Editing an antibody Fv against a Parcubacteria nucleotidyl transferase domain protein

The target is the polymerase nucleotidyl transferase domain-containing protein from the Parcubacteria group.

Target sequence: MSEKEKTSQIIKETLIKNGADFVALFGSFARGNEKAGSDVDILVNFKKPISLFDHAGIEIDLENKTGRKVDLVTEKSLSKYMRPFIMNELVTLYEGR

Starting Fv, numbered sequentially along each chain: VH: QVQLVQSGAEVKKPGASVKVSCKASGYLNRHSSFHWVRQAPGQGLEWMGYIMYKSGMINYHQNFKDRVTMTRDTSISTAYMELSRLRSDDTAVYYCARLSLLPSEQGGFDPWGQGTTVTVSS VL: DIVMSQSPSSLSASVGDRVTITCKSSQSIRSFVYGKDLLAWYQQKPGKSPKLLIYWASTRASGVPDRFSGSGSGTDFTLTISSLQPEDFATYYCQQLELPLTFGQGTKLEIK

Modelled complex:
Amino acid sequence: MSEKEKTSQIIKETLIKNGADFVALFGSFARGNEKAGSDVDILVNFKKPISLFDHAGIEIDLENKTGRKVDLVTEKSLSKYMRPFIMNELVTLYEGR
Amino acid sequence: QVQLVQSGAEVKKPGASVKVSCKASGYLNRHSSFHWVRQAPGQGLEWMGYIMYKSGMINYHQNFKDRVTMTRDTSISTAYMELSRLRSDDTAVYYCARLSLLPSEQGGFDPWGQGTTVTVSS
Amino acid sequence: DIVMSQSPSSLSASVGDRVTITCKSSQSIRSFVYGKDLLAWYQQKPGKSPKLLIYWASTRASGVPDRFSGSGSGTDFTLTISSLQPEDFATYYCQQLELPLTFGQGTKLEIK
Repeated sequence: MSEKEKTSQIIKETLIKNGADFVALFGSFARGNEKAGSDVDILVNFKKPISLFDHAGIEIDLENKTGRKVDLVTEKSLSKYMRPFIMNELVTLYEGR
Repeated sequence: QVQLVQSGAEVKKPGASVKVSCKASGYLNRHSSFHWVRQAPGQGLEWMGYIMYKSGMINYHQNFKDRVTMTRDTSISTAYMELSRLRSDDTAVYYCARLSLLPSEQGGFDPWGQGTTVTVSS
Repeated sequence: DIVMSQSPSSLSASVGDRVTITCKSSQSIRSFVYGKDLLAWYQQKPGKSPKLLIYWASTRASGVPDRFSGSGSGTDFTLTISSLQPEDFATYYCQQLELPLTFGQGTKLEIK
């Protein structure tokens, strides 16, 4: 299993456990041009609203498990300036039904 | 030891916009957020929203979502709040405050900026 | 929005008194990841920015005197000042940190 595949599995498993119903990559990991020090950019949706502290706690847990800095982003928190760029490059890891 | 210094007082007419800056000195961890809170004369504290310092992720209170824009410039450690279409009841002191989301840090707003008085009058 | 009901709205007290201020949230404000109540207390003096006193309901912020303490859990929270000092006359706010963040309406503590 590649390092990218291991990272993606960790992300998927952790976020599903914490109540996510949608998980996707964007940024360098979605484009396939990530470097050893690249952040992991994740678009997530949670079934129920979560606190700022719970969001950060999940983000920190992902950083510990992946060994990378993680930017865990919800669609509602995207600025109108970033949204079109992010939505055009998503690589979906999980979509609940 | 983070300190927050805000831009100076503003006097505006109804319909104008105001942009308040909040410059941080000292170390900011990557799980820091900048929150904006206003206080009308003689009134309590009203949370307006936040921006995550590193990621730029935002959340606006619904009362402001159509008029507020929060941004930051990490190269100069500065957060900004812009409020458009001002009206007289927007007259208030506007505060920025930092919240660290690390479990090892304080789970409340610390520090606060000194406040920026915005007066909206015809 | 989670409503934070502070009580009393104002009170008068003398130096040396024990003062209790309560704050009730309209629903639970507990973080499931951190296992903490997301409740803070602030002190604000006229013309000044608020100052953090207590976070996570009961943890005293750095530099805050021992006479300030926070207690409570779930939806019912209390700030206690065990022996009021002249510099403690101020307005006190509770705050919950679920989204959207909200403050109590404040408690003005005046000299008797």

Every structure and binding outcome here is computed, and nothing has been measured.

1. The light V33I + light E98S variant's predicted affinity for the target increases. In CDR-L1, Ile33 keeps valine's backbone hydrogen bond to target Asp54 and its packing against Asp54, Gly57 and Ile58. Light position 98 only grazes target Ser51 either way, while heavy Ile58 gains contact with target Ser77. A fuller hydrophobic side chain or less negative charge near an acidic surface could help, but the two effects are not separated. Both edits enter the baseline.

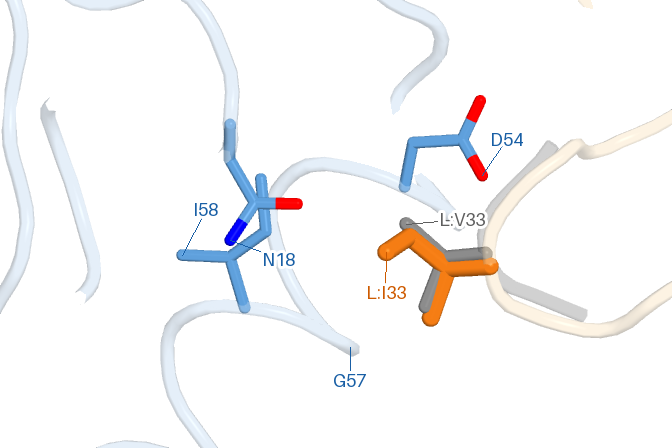
Light V33I beside target Asn18, Asp54, Gly57 and Ile58, with the old side chain gray, the new one orange and target residues blue. Throughout, dashed lines are the polar contacts of just the one model drawn; the description keeps to bonds found in a majority of the models.

2. Against the target, heavy H35Y + light W56Y makes for an essentially unchanged binder in the prediction. Heavy position 35 skims target Leu52 as either residue. In CDR-L2, tyrosine rests against target Phe53 as tryptophan does, which suggests that a smaller aromatic ring can do the same job. The baseline stays.

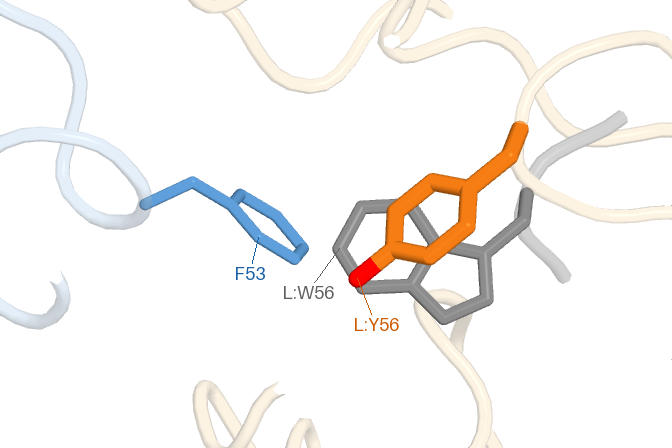
Light W56Y beside target Phe53.

3. With light L97V, predicted binding stays put. This CDR-L3 side chain still touches target Phe53 when shortened, and light Ser98 picks up a hydrogen bond from its backbone to that of target Leu52. The extra bond brings no evident advantage, and the edit is not kept.

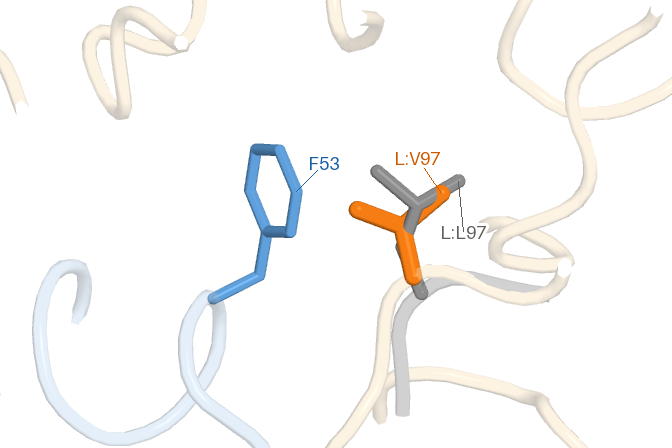
Light L97V beside target Phe53.

4. For heavy H31L + light S31H + light Y34R + light W56L, the computed call is greatly weakened binding relative to the baseline. Heavy Leu31 lies against target Ala56 and Ile60 but cannot replace histidine's hydrogen bonds to Glu59 and Glu63. Light His31 trades a hydrogen bond to target Asp54 for contact with Phe53. Light Arg34 hardly reaches that ring, and light Leu56 leaves it. Losing polar bonds and aromatic packing together probably explains the size of the drop.

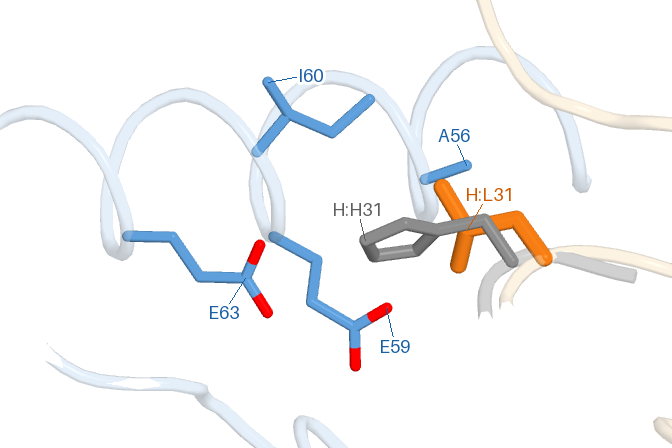
Heavy H31L with target Ala56, Glu59, Ile60 and Glu63.

5. Compared with the baseline, the design carrying heavy H31Y + heavy I58T shows no real change in predicted affinity. In CDR-H1, Tyr31 keeps the hydrogen bond to target Glu59, drops the one to Glu63 and adds packing against Ala56. In CDR-H2, Thr58 loses isoleucine's hold on target Ser77 and Leu78. Heavy Arg30 gains a salt bridge to target Glu59, so gains and losses may cancel. Neither edit is kept.

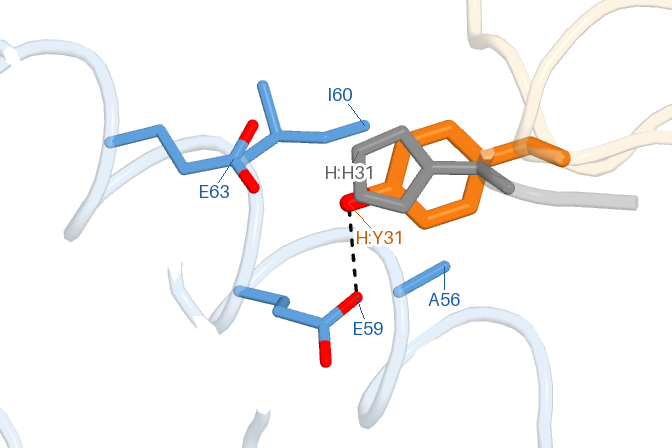
Heavy H31Y with target Ala56, Glu59, Ile60 and Glu63.

6. The heavy M57I + heavy L101Y variant's modelled affinity decreases. Heavy Met57 spans target His55, Val73 and Ser77, whereas the shorter, branched isoleucine reaches only Ser77. In CDR-H3, Tyr101 keeps target Leu52 and Phe53 but loses Ala56. Heavy Arg30 also gives up its salt bridge to target Asp71. Both original side chains seem to fit better, though either edit could be responsible.

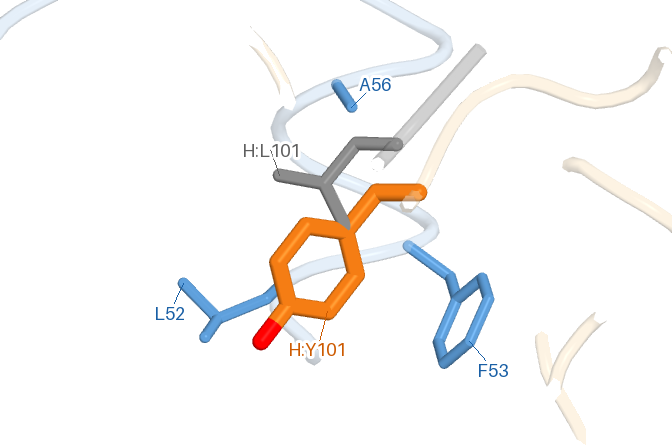
Heavy L101Y with target Leu52, Phe53 and Ala56.

7. Against the target, heavy K54P + light R30Y is predicted to make a worse binder. Proline removes the salt bridge from heavy Lys54 to target Asp39 and may constrain CDR-H2. Light position 30 has no lasting contact as either residue, yet nearby light Phe32 loses its backbone bond and packing with target Asp54. The damage could come from either loop.

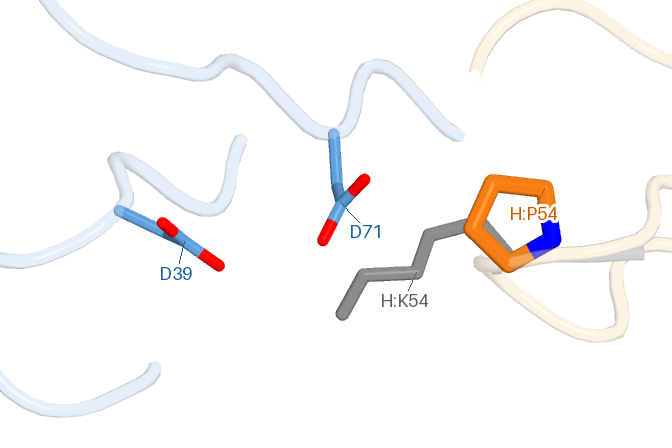
Heavy K54P with target Asp39 and Asp71.

8. With heavy P103N + light L97P, computed binding goes down. Heavy Asn103 loses proline's faint touch on target Ile60. Light Pro97 stays against target Phe53 and adds a backbone bond to Leu52, which light Leu99 and Leu101 now also contact. However, heavy Met57 leaves target His55 and Ser77, and light Ile33 leaves target Gly57. The local gains around CDR-L3 appear to be outweighed elsewhere.

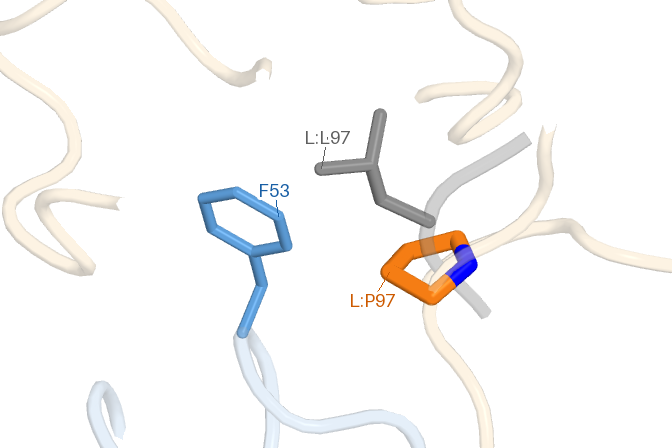
Light L97P beside target Phe53.

9. For heavy Q106P + light T59S + light S98E + light L101M, the predicted call is binding about level with the baseline. The first two positions stay clear of the target, light Glu98 brushes target Ser51 as serine does, and light Met101 just reaches target Leu52. Restoring glutamate has no apparent cost here, which weakens the charge explanation for design 1. None of these edits is kept.

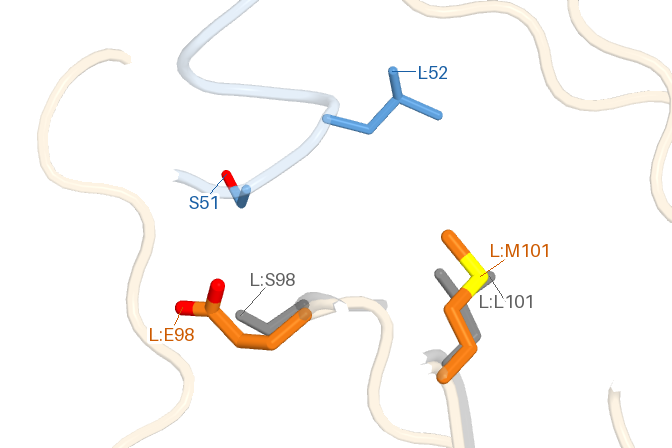
Light S98E + light L101M with target Ser51 and Leu52.

10. Compared with the baseline, the design carrying light I33Y shows about the same expected affinity. Tyrosine preserves the contacts with target Asp54, Gly57 and Ile58 and extends to Asp61, packing there and forming a hydrogen bond. That bond may only repay the cost of stripping water from the two polar groups. Isoleucine stays.

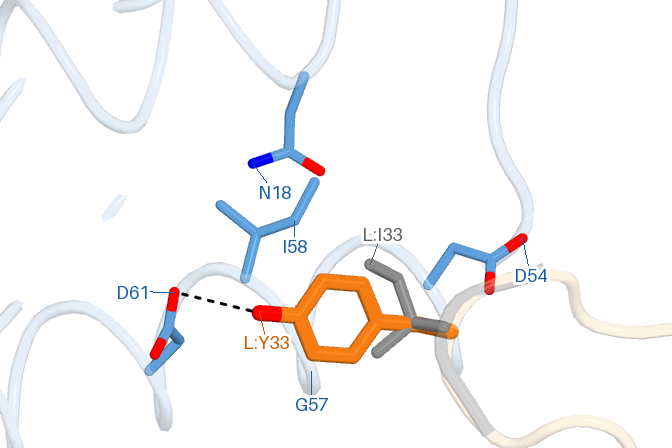
Light I33Y with target Asp54, Gly57, Ile58 and Asp61.

11. The heavy G56I variant's predicted affinity increases. Glycine at this CDR-H2 position scarcely meets target Ser77, while isoleucine settles against target Val73, Leu78 and Met82. Heavy Ser55 gains a hydrogen bond to target Asp71, and light Leu99 contacts target Leu52. Meanwhile, heavy Arg30 loses its salt bridge to target Asp71, and heavy His31 its bond to target Glu63. Covering the hydrophobic patch probably more than pays for those losses. This lone edit earns the credit and joins the baseline.

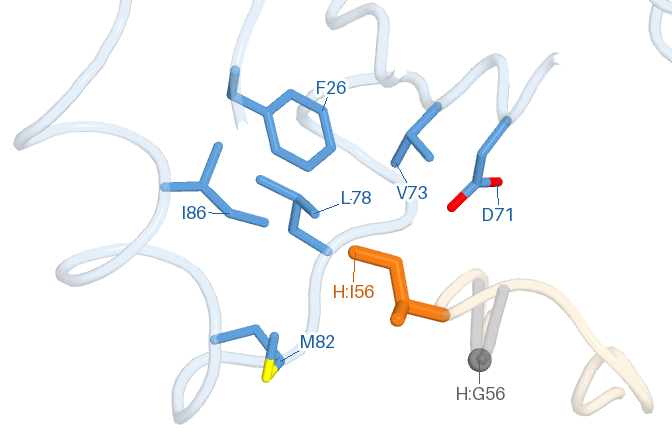
Heavy G56I with target Phe26, Asp71, Val73, Leu78, Met82 and Ile86.

12. Against the target, heavy H35S + heavy M57T + light L38Y + light S98E makes for a much worse binder in the model. Heavy Thr57 retains target Ser77 but loses His55 and Val73, as isoleucine does in design 6. Heavy Ser35 loses a marginal contact with target Leu52. Light Tyr38 still meets target Phe53, and light Glu98 sits more firmly on target Ser51. Shortening heavy Met57 is a plausible cause, although the other edits may contribute.

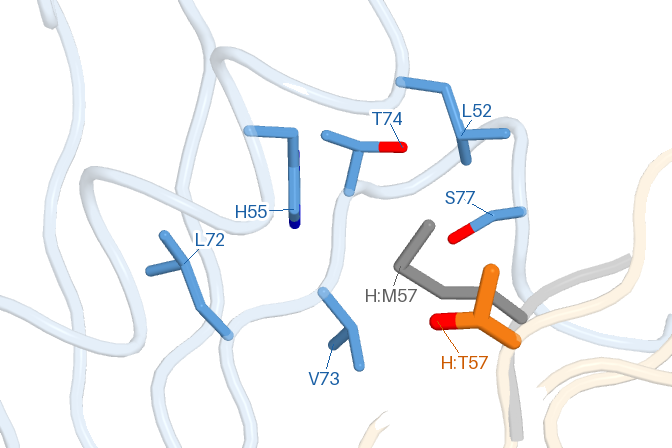
Heavy M57T with target Leu52, His55, Val73 and Ser77.

13. With heavy H31R + heavy I58T + light Y34V + light L97I, predicted binding goes down. Heavy Arg31 turns a hydrogen bond to target Glu59 into salt bridges with Glu59 and Glu63. Heavy Thr58 keeps the backbone bond to target Ser77, and both edited light residues still touch target Phe53. Light Val34, though, no longer reaches target Gly57, and light Ile33 slips off target Ile58. Removing the tyrosine ring may cost more than the salt bridges return.

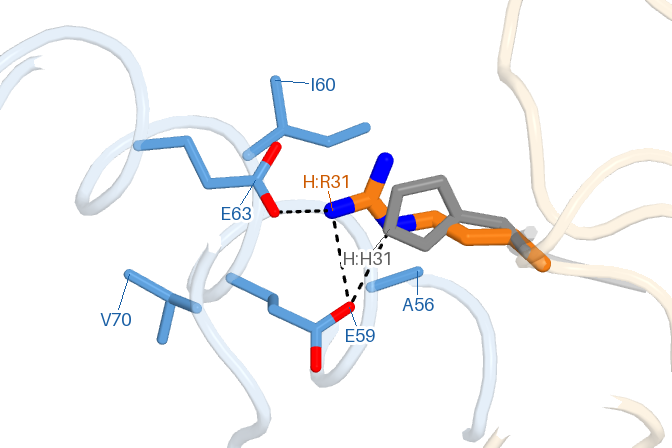
Heavy H31R with target Glu59, Ile60 and Glu63.

14. For heavy K54P + heavy I58T + light I33V + light S98M, the computed call is weaker binding than the baseline. Light Val33 preserves isoleucine's contacts, and light Met98 leans more fully on target Ser51. In heavy CDR-H2, Thr58 loses the backbone bond to target Ser77, Ser55 its bond to target Asp71, and Ile56 its contact with target Val73. Heavy Lys54 has no stable partner in this baseline, so any harm from proline here probably comes through loop shape.

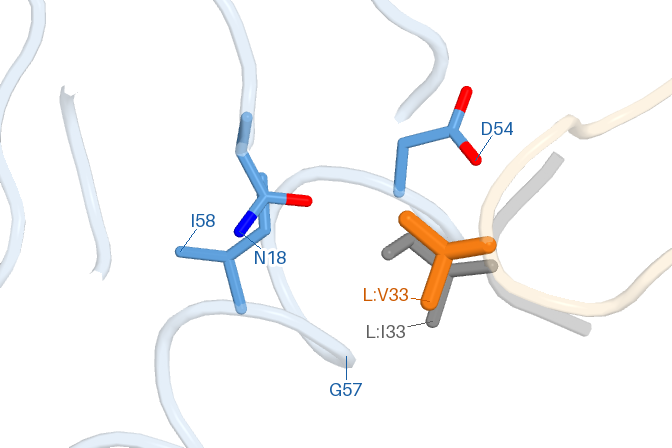
Light I33V with target Asp54, Gly57 and Ile58.

15. Compared with the baseline, the design carrying heavy L101Y + light F32Y + light L97W + light L99F shows a loss of predicted affinity. Heavy Tyr101 retains target Leu52, Phe53 and Ala56, and light Trp97 retains target Phe53. Light Tyr32 keeps its backbone bond but stops packing against target Ile50 and Asp54, and light Phe99 loses target Leu52. The larger rings find no new partners, which suggests that this region has little use for extra bulk.

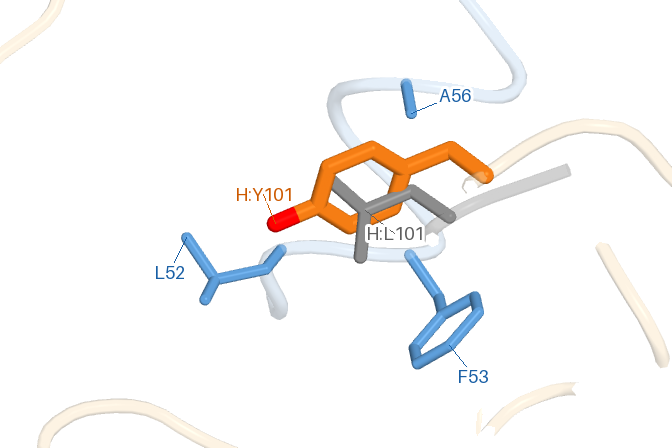
Heavy L101Y beside target Leu52, Phe53 and Ala56.

16. The heavy H31R + heavy K54G variant's modelled affinity is maintained. Arginine again replaces histidine's hydrogen bond with salt bridges to target Glu59 and Glu63. Heavy position 54 stays unengaged, but neighbouring Ser55 loses its bond to target Asp71. A looser loop might offset the salt bridges, or they may simply add little. The baseline stays.

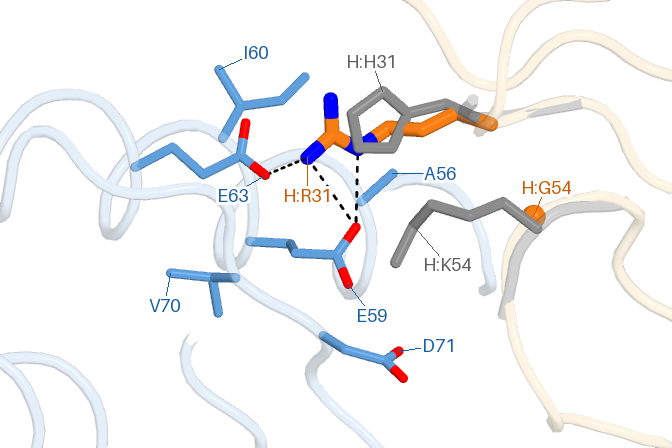
Heavy H31R + heavy K54G with target Glu59, Ile60, Glu63 and Asp71.

17. Against the target, light F32I makes for a binder of about the same predicted strength. Isoleucine gives up the ring's packing against target Ile50 and Asp54, while the backbone hydrogen bond to Asp54 survives. The ring therefore looks dispensable, and its lost packing is a less likely explanation for design 15. The edit is not kept.

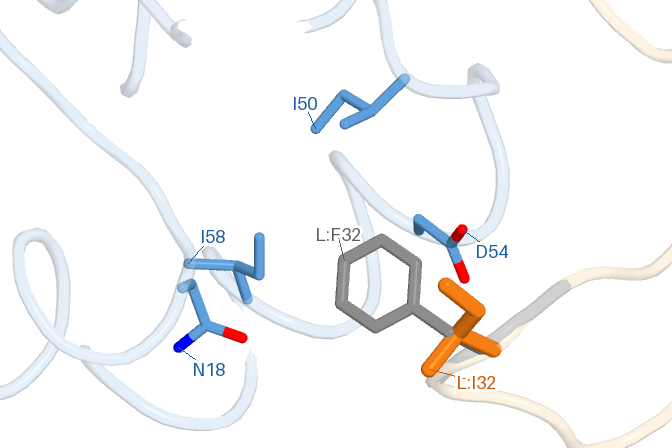
Light F32I with target Asn18, Ile50, Asp54 and Ile58.

18. With heavy H31R + heavy P103I + light F32K + light L101F, predicted binding goes up. Heavy Arg31 forms salt bridges to target Glu59 and Glu63 and stays against Ile60, which heavy position 103 no longer grazes. Light Lys32 keeps only the backbone bond to target Asp54, and light Phe101 just reaches target Leu52. Light Ile33 and Tyr34 lose target Gly57. Added positive charge facing an acidic helix may explain the gain, but no edit is isolated, and heavy H31R brings no net gain in designs 13 and 16. All four edits are carried forward.

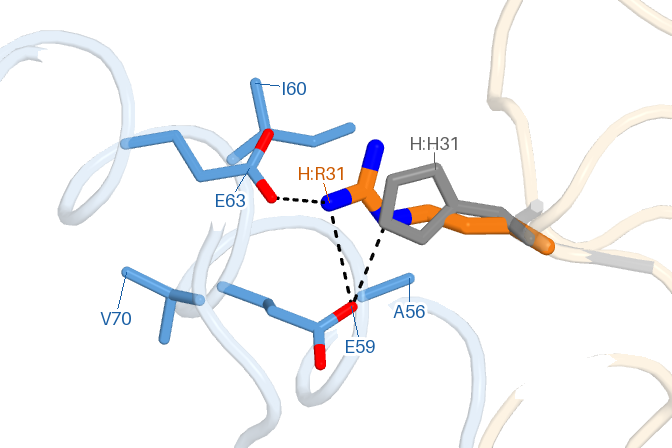
Heavy H31R with target Ala56, Glu59, Ile60, Glu63 and Val70.

Design 18 is the best overall and is predicted to bind far better than the starting Fv. It carries heavy H31R + G56I + P103I and light F32K + V33I + E98S + L101F.

Final sequence: VH: QVQLVQSGAEVKKPGASVKVSCKASGYLNRRSSFHWVRQAPGQGLEWMGYIMYKSIMINYHQNFKDRVTMTRDTSISTAYMELSRLRSDDTAVYYCARLSLLISEQGGFDPWGQGTTVTVSS VL: DIVMSQSPSSLSASVGDRVTITCKSSQSIRSKIYGKDLLAWYQQKPGKSPKLLIYWASTRASGVPDRFSGSGSGTDFTLTISSLQPEDFATYYCQQLSLPFTFGQGTKLEIK

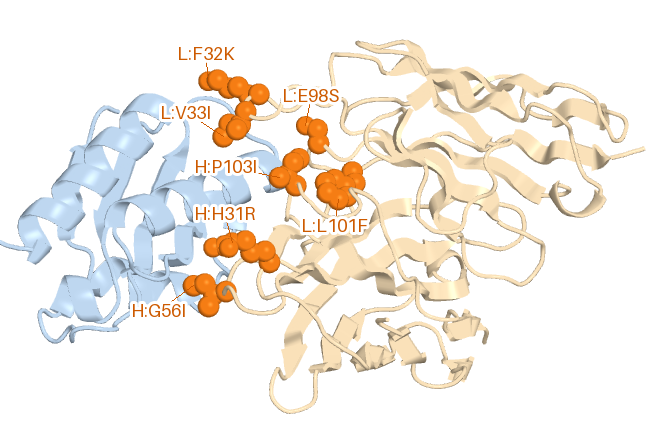
The whole final complex, with the target pale blue, the binder pale orange and side chains that differ from the start as orange spheres.

The predictions favor a hydrophobic collar around target Leu52 and Phe53, supplied by heavy Tyr50, Leu99 and Leu101 and light Tyr34, Leu38, Trp56, Leu97 and Leu99. They also favor covering the patch around target Val73 with a branched hydrophobic residue at heavy 56 and a long, flexible methionine at heavy 57. Heavy G56I is the only edit that improves predicted binding when tried alone.

Around that core, the favored design pairs heavy Arg30 and Arg31 with the acidic stretch at target Glu59 and Glu63. Small hydroxyl side chains link heavy Ser55 to target Asp71 and light Ser31 to target Asp54. Light positions 32 and 33 bond to target Asp54 through the backbone and accept several side chains, while the backbone of heavy Ile58 holds target Ser77.

The predictions argue against proline at heavy 54, shorter branched residues at heavy 57, tyrosine at heavy 101 and removing the ring at light 34. Each recurs in designs with weaker computed binding, though always alongside other edits, so these remain suspects. An extra hydrogen bond or salt bridge often leaves predicted affinity unchanged, so weigh it against whatever packing is lost elsewhere.